The starting design was a 63-residue minibinder that laid its second and third helices against a HEPN domain-containing protein from Bacteroidota.

Target sequence: MTDDYREYIGQWFEKADHDIIAAKSLIEIRPLILDVACFHCQQAVEKYLKAFLVYKEVDFEKTHNIRLLQNKCAAMDADFSQLDFKNLNTFAVDARYPDFISPSVEEAKEYLIIAEKIKELVISKVKLA

Starting design: SRFEEILAALSPEDRETLLSKREVMDGMVARMRARGVSPERVRAYAEYVREQLQDDYELWLAR

Co-folded model of the target and the binder:
């Protein structure tokens, strides 16, 4: 793997980690904006899965659908097949509407845990050194 | 603008994906404002997500 390609994958990781950091910060903001926090959990998962596909040199469409991305990842590594995103995918699209139902604090914390679990899985599979 | 240049370079499907994500981000900014989050914080968040959207698409295009 070339140094340029390694740096490119690292940029995906950096952008995904910015979404984790944003989600952690947004959960703490008052008044509560937990739907915004969960959007960034969805963004983190999306970008980590895309980073894995880039690492495996698997082409993918520009998409927000993390279940589709999961299926592509699982085709390369079965450890991705057991991931449960619950309703996280709804924050990619449905959250654009002003009447979208906000998650509870408990749900938002769960989505953050899911996003961090995906981060750890992808980092364990991608060798940048 | 750079955003309009990116839109012009995309397939119709990719263009719709970008625009739908921008709509999500604009909606989140509007909800933060409506819920009474301080104008300073709303402005900072709006600037952040607009830069992230552009950076994400440029990163994707570089693949």

All structures and binding outcomes described here were predicted by computation, and none was measured.

On the binder's second helix, Val24, Met25, Met28 and Met32 covered a hydrophobic patch that included target Ile33, Val36 and Phe39, while Arg31 and Arg35 formed salt bridges with target Asp35. On the third helix, binder Tyr45 lay against target Val36 and His40, Asp55 and Asp56 paired with target Lys15 and Lys47 respectively, and Leu59 and Trp60 met target Trp12. Each step made substitutions in the best design so far, termed the parent, and was judged against it.

Introduced into the starting design, p.Met28Val + p.Tyr48Thr produced a large loss in predicted binding. Binder Met28 had rested on target Val36 and Phe39, and Tyr48 on target Ala22, but the variant could not be placed with confidence. Both replacements are shorter and β-branched, so they may have reached less far and suited the helices less well. Their effects could not be separated, and both were discarded.

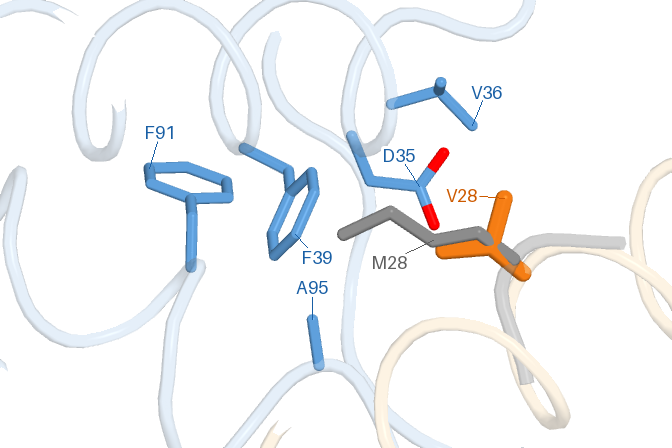
The p.Met28Val substitution near target Val36 and Phe39, with the old side chain in gray, the new one in orange and target residues in blue. Dashes in these pictures mark polar contacts in a single prediction; the text goes by what most predictions agree on, which may be fewer bonds.

Swapping in p.Asp55Glu left the design a much stronger binder in the prediction. On the third helix, Glu55 kept the salt bridge that aspartate had made to target Lys15, and binder Gln52 and Asp56 now engaged that lysine too, although contacts with target Ala22 and Tyr8 loosened. The extra methylene probably allowed several polar groups to gather around one positive charge. This variant became the parent.

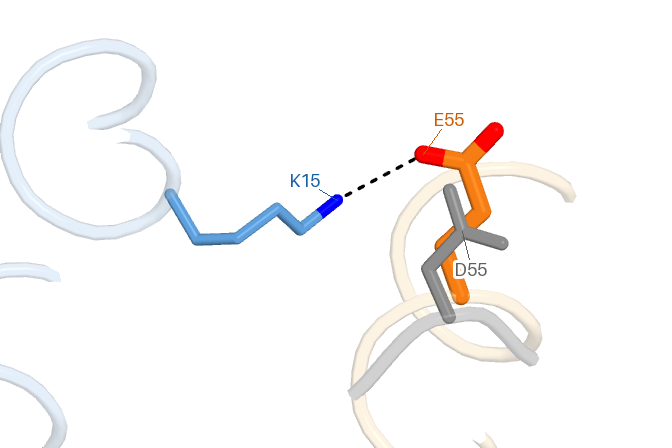
The p.Asp55Glu substitution beside target Lys15.

Predicted binding after p.Ala62Gly was much weaker. Near the end of the binder's third helix, alanine and glycine alike only grazed target Tyr8, yet binder Asp56 lost its bridge to target Lys15, and Tyr57 its packing on target Lys62. Glycine favors helices less than alanine does, so a loosened helix end is a plausible cause. Ala62 was retained.

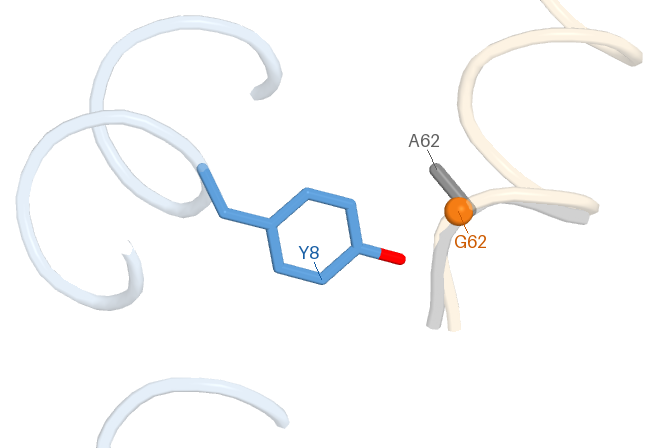
The p.Ala62Gly substitution beside target Tyr8.

In the next step, p.Tyr45His appeared to render the binder far less potent than the parent in the model. Binder Tyr45 had packed against target Val36 and His40 and hydrogen-bonded to the latter; with histidine, no reliable pose emerged. The smaller, more polar ring presumably could not supply both the hydrophobic surface and the reach of the tyrosine hydroxyl, and it was not kept.

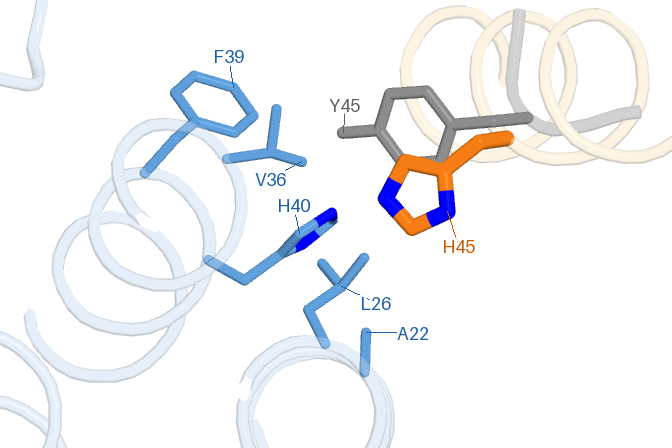
The p.Tyr45His substitution among target Leu26, Val36 and His40.

Computed affinity following p.Tyr48Gln turned out much lower. In the parent, binder Tyr48 made only glancing contact with target His18, Ala22 and His40, and glutamine merely brushed Ala22. One turn along the helix, binder Gln52 switched from target Lys15 to Asp19, and Asp56 also let go of Lys15. An aromatic ring here may have helped to seat the helix even without close packing. The parent stood.

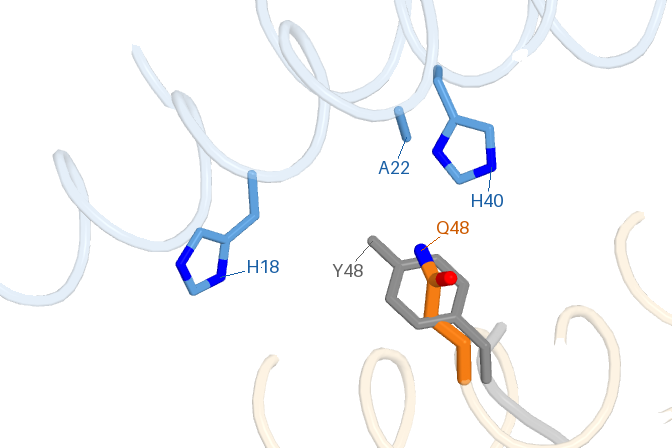
The p.Tyr48Gln substitution near target His18, Ala22 and His40.

For the p.Arg35Asp + p.Gly36Asn variant, predicted affinity declined sharply, and no dependable pose was found. At the end of the second helix, binder Arg35 had bridged to target Asp35 and hydrogen-bonded to Ser102, while Gly36 in the following loop lay lightly against target Pro31. Setting one aspartate opposite another was probably repulsive, but replacing the glycine could also have strained the turn. Neither was carried forward.

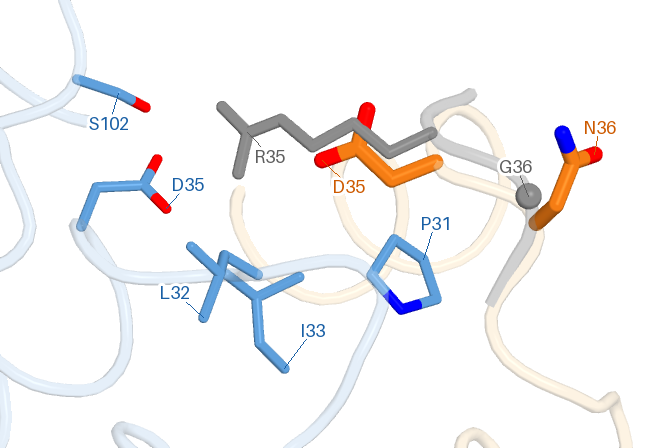
The p.Arg35Asp + p.Gly36Asn substitutions near target Pro31, Asp35 and Ser102.

Introduced into the parent, p.Thr17Arg + p.Lys21Gln caused a large loss in modelled binding. On the second helix, binder Thr17 had packed and hydrogen-bonded against target His64, whereas arginine only skimmed target Lys62. Binder Gln21 still held His64 but lacked the lysine's contacts with target Phe39, Gln43 and Glu46. A bulky cation may have fitted poorly near Lys62, though neither substitution was tested alone. The pair was dropped.

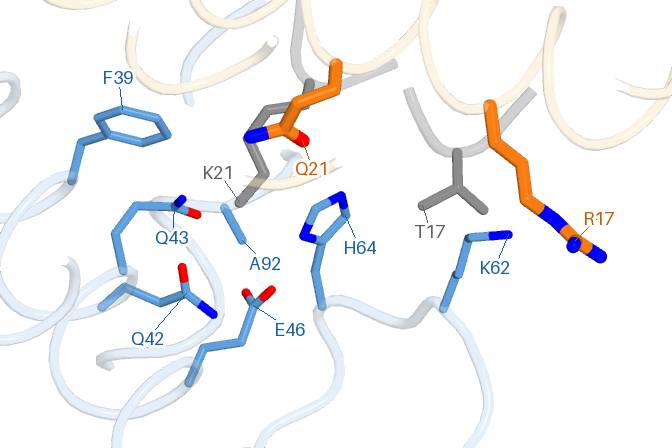
The p.Thr17Arg + p.Lys21Gln substitutions near target Gln43, Glu46, Lys62 and His64.

Swapping in p.Gln52His gave what was predicted to be a much weaker binder. Binder Gln52 had hydrogen-bonded to target Lys15, but histidine sat only loosely near target Asp19, Gln43 and Lys47. The bridge from binder Asp56 to Lys15 also disappeared, despite new packing by Tyr45 and Tyr48. The flexible amide seemed better suited to the lysine than a rigid ring, and Gln52 stayed.

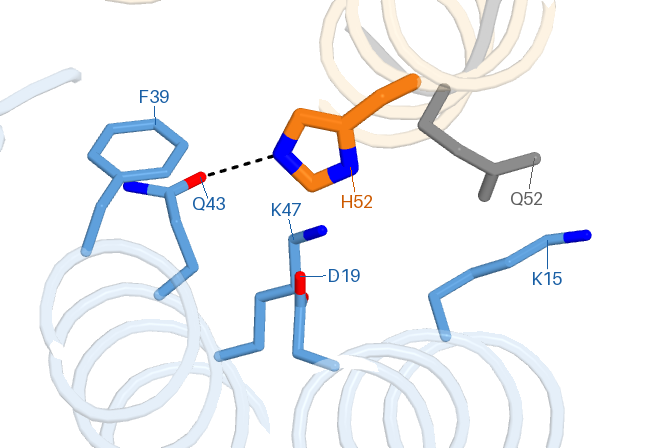
The p.Gln52His substitution near target Lys15, Asp19, Gln43 and Lys47.

Modelled binding after p.Thr17Ser was stronger. Binder Thr17 had packed on target His64 and made a backbone hydrogen bond with it; serine gave up the packing but still formed a hydrogen bond to that residue. Removing the methyl group may have eased the fit, although the contacts alone did not explain the gain. The variant, now carrying Ser17 and Glu55, became the parent.

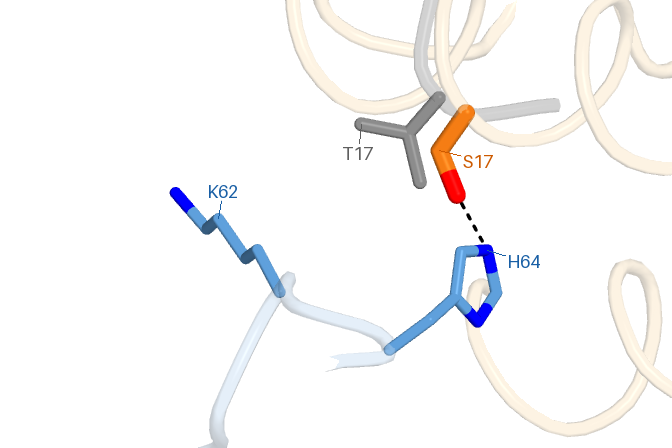
The p.Thr17Ser substitution beside target Lys62 and His64.

According to the model, p.Glu55Ile + p.Asp56Asn made the binder far less potent than this parent. Binder Glu55 had paired with target Lys15, and Asp56 with both Lys15 and Lys47. Without these carboxylates the binder had no well-defined placement. The two lysines probably needed a compensating negative charge, though the share of each substitution was unknown. Both acidic residues were retained.

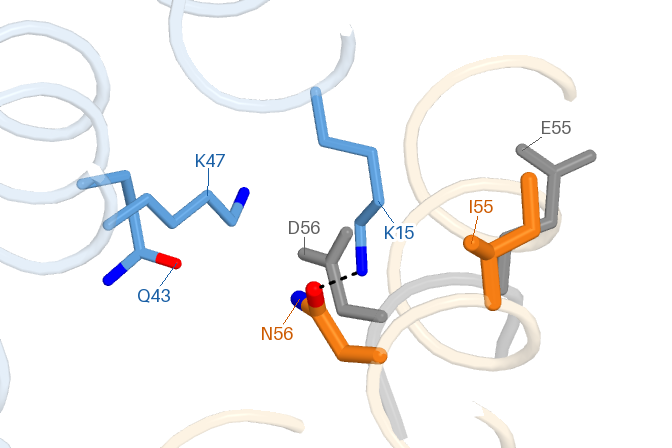
The p.Glu55Ile + p.Asp56Asn substitutions near target Lys15 and Lys47.

Predicted affinity following p.Arg35Tyr + p.Leu59Lys proved far lower, and the pose was uncertain. Tyrosine could not reproduce the salt bridge from binder Arg35 to target Asp35. Lysine, in turn, put a charge where binder Leu59 had nestled against target Tyr8, Gln11 and Trp12. Either change could have been responsible, and the parent was unchanged.

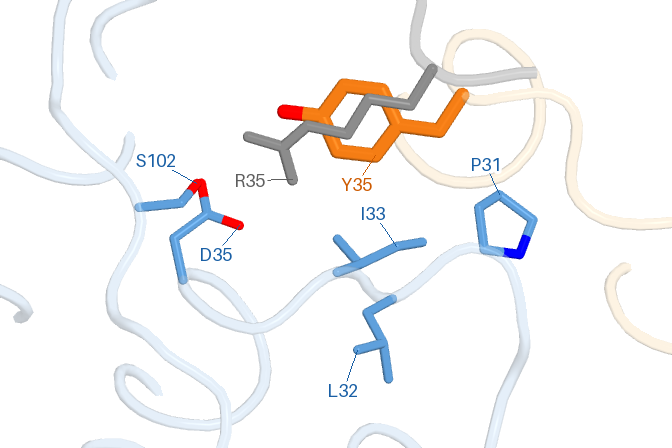
The p.Arg35Tyr substitution near target Ile33, Asp35 and Ser102.

For the p.Tyr57Asn + p.Leu59Arg variant, computed affinity fell steeply, with no trustworthy pose. Binder Tyr57 had hydrogen-bonded to target His64, a distance the shorter asparagine might not span. Arginine replaced the leucine on target Tyr8 and Trp12, bringing a positive charge near target Lys15. A cation at position 59 had thus accompanied a loss again, though never as the sole change. This pair was also set aside.

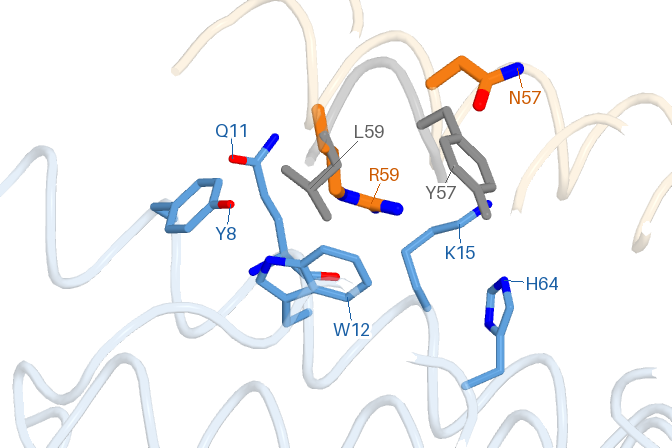
The p.Tyr57Asn + p.Leu59Arg substitutions near target Tyr8, Trp12, Lys15 and His64, with the variant laid onto the parent's pose.

Introduced into the parent, p.Val24Thr led to a large loss in predicted binding. From the second helix, binder Val24 had touched target Phe39, Val93 and Arg96, of which threonine kept only Phe39. Farther away, binder Gln52 and Asp56 lost target Lys15. Because the two side chains are similar in shape, the likely cost was a hydroxyl in a largely nonpolar site. Valine was kept.

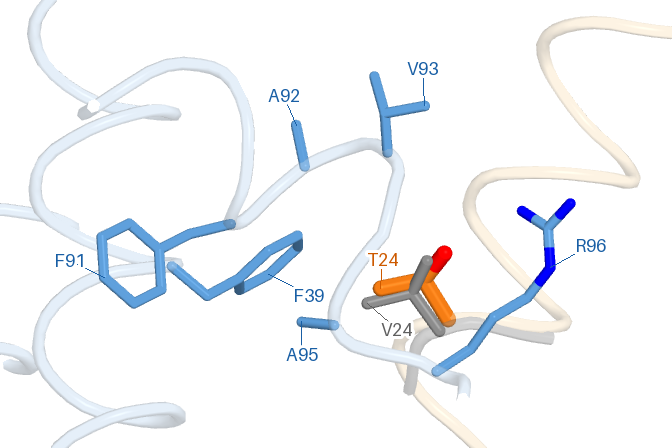
The p.Val24Thr substitution among target Phe39, Val93 and Arg96.

Swapping in p.Tyr57Asp left the design a much weaker binder by prediction. Binder Asp57 exchanged the tyrosine's hydrogen bond to target His64 for packing and a salt bridge with target Lys62, while binder Arg41 slipped off target Ile29. The new ion pair, perhaps exposed to solvent, apparently did not make up for the missing ring, and aspartate is also a poor helix former. Tyr57 remained.

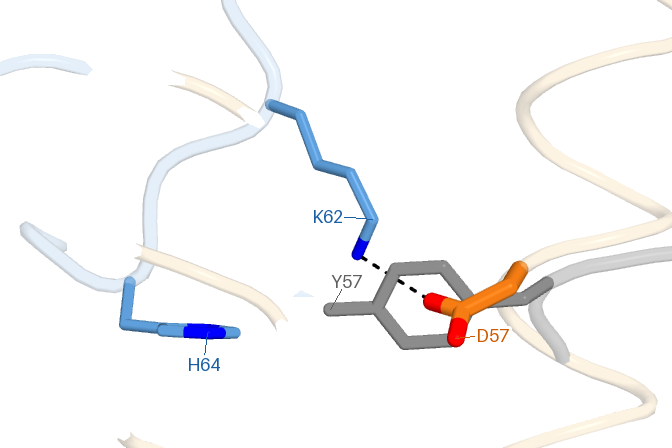
The p.Tyr57Asp substitution beside target Lys62 and His64.

Computed binding after p.Lys21Asp + p.Tyr48Trp was stronger. Binder Asp21 held on to target His64 but gave up the lysine's packing on Phe39 and Gln43 and its bridge to Glu46. Binder Trp48 settled against target Ala22 and His40, which tyrosine had only grazed. Elsewhere, binder Ala62 and Arg63 gained contacts with target Tyr8, while Trp60 left target Trp12. The larger ring may have filled spare room, consistent with the predicted loss for glutamine there, but neither substitution could be credited alone. Both passed into the new parent.

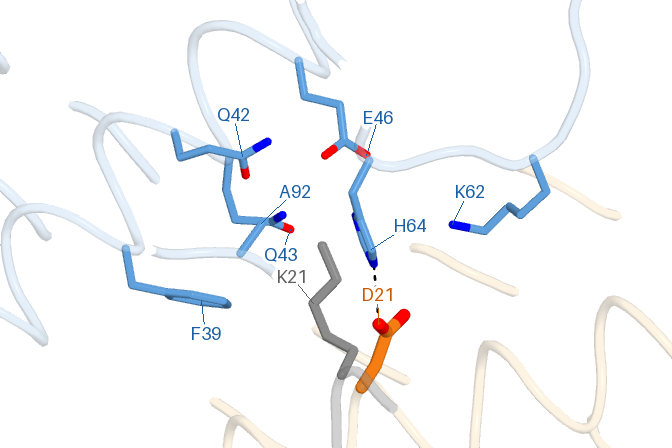
The p.Lys21Asp substitution near target Phe39, Gln43, Glu46 and His64.

In the model, p.Met28Gln left the binder about as potent as the parent. Binder Gln28 packed on target Val36 and Phe39 just as methionine had, although neighboring contacts with target Pro31, Ala95 and Arg96 were lost. An unbranched side chain of similar length seemed sufficient, even with a polar tip. With no gain, Met28 was retained.

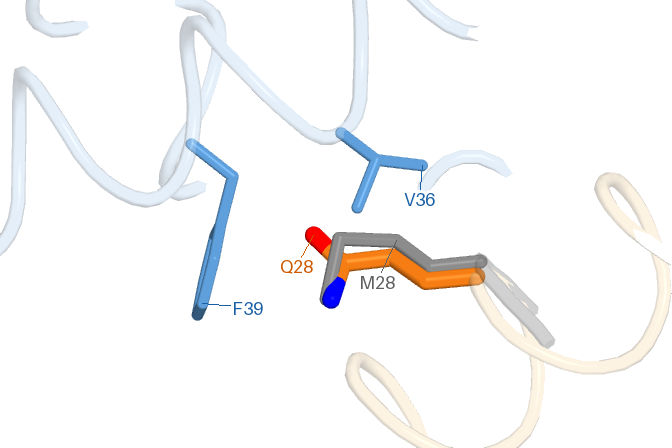
The p.Met28Gln substitution against target Val36 and Phe39.

Predicted affinity following p.Glu23Ala + p.Met28Gln turned out essentially unchanged. Binder Glu23 was by now only just in contact with target Arg96, and alanine made no lasting contact; Gln28 again lay on target Val36 and Phe39. Since p.Met28Gln alone had been neutral, Glu23 probably contributed little. The variant was not adopted.

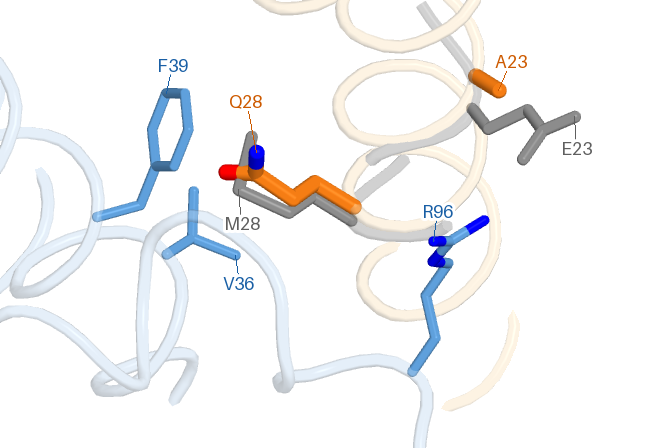
The p.Glu23Ala + p.Met28Gln substitutions near target Val36, Phe39 and Arg96.

The best design overall carried p.Thr17Ser + p.Lys21Asp + p.Tyr48Trp + p.Asp55Glu. It was predicted to bind far better than the starting design, with a confidently modelled interface.

Final design: SRFEEILAALSPEDRESLLSDREVMDGMVARMRARGVSPERVRAYAEWVREQLQEDYELWLAR

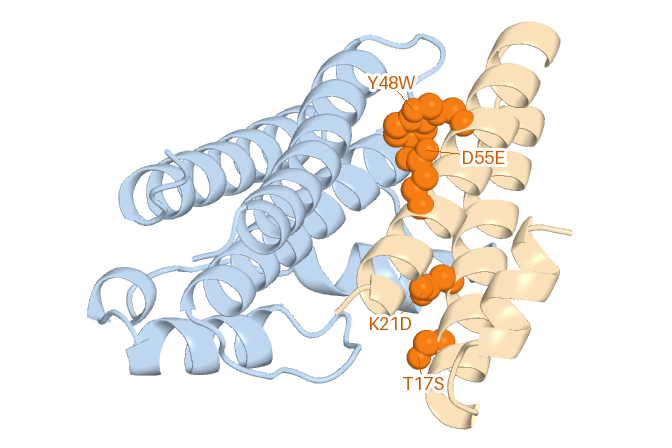
The whole final complex, with the target in pale blue, the binder in pale orange and the side chains that differ from the start as orange spheres.

Taken together, the predictions favored an acidic and polar cluster facing target Lys15 and Lys47, built from binder Gln52, Glu55 and Asp56, with glutamate clearly preferred to aspartate at position 55. They also favored nonpolar valine at binder position 24 against target Phe39, tyrosine at 45 over target Val36 and His40, and a large aromatic at 48 beside target Ala22. Near target Lys62 and His64, the preferred binder residues were a small serine at 17 and tyrosine at 57. On the weaker evidence of paired substitutions, the models supported binder Arg35 opposite target Asp35 and Leu59 on target Tyr8 and Trp12, and they accommodated aspartate at 21. Binder position 28 accepted methionine or glutamine, and the charge at 23 appeared dispensable.

The predictions disfavored replacing the tyrosines at 45, 48 and 57 with smaller polar residues, adding a hydroxyl at 24, and placing histidine at 52 or glycine at 62. They also weighed against changes that disturbed the cluster around target Lys15, which came apart in several much weaker models even when the substitution lay some distance away.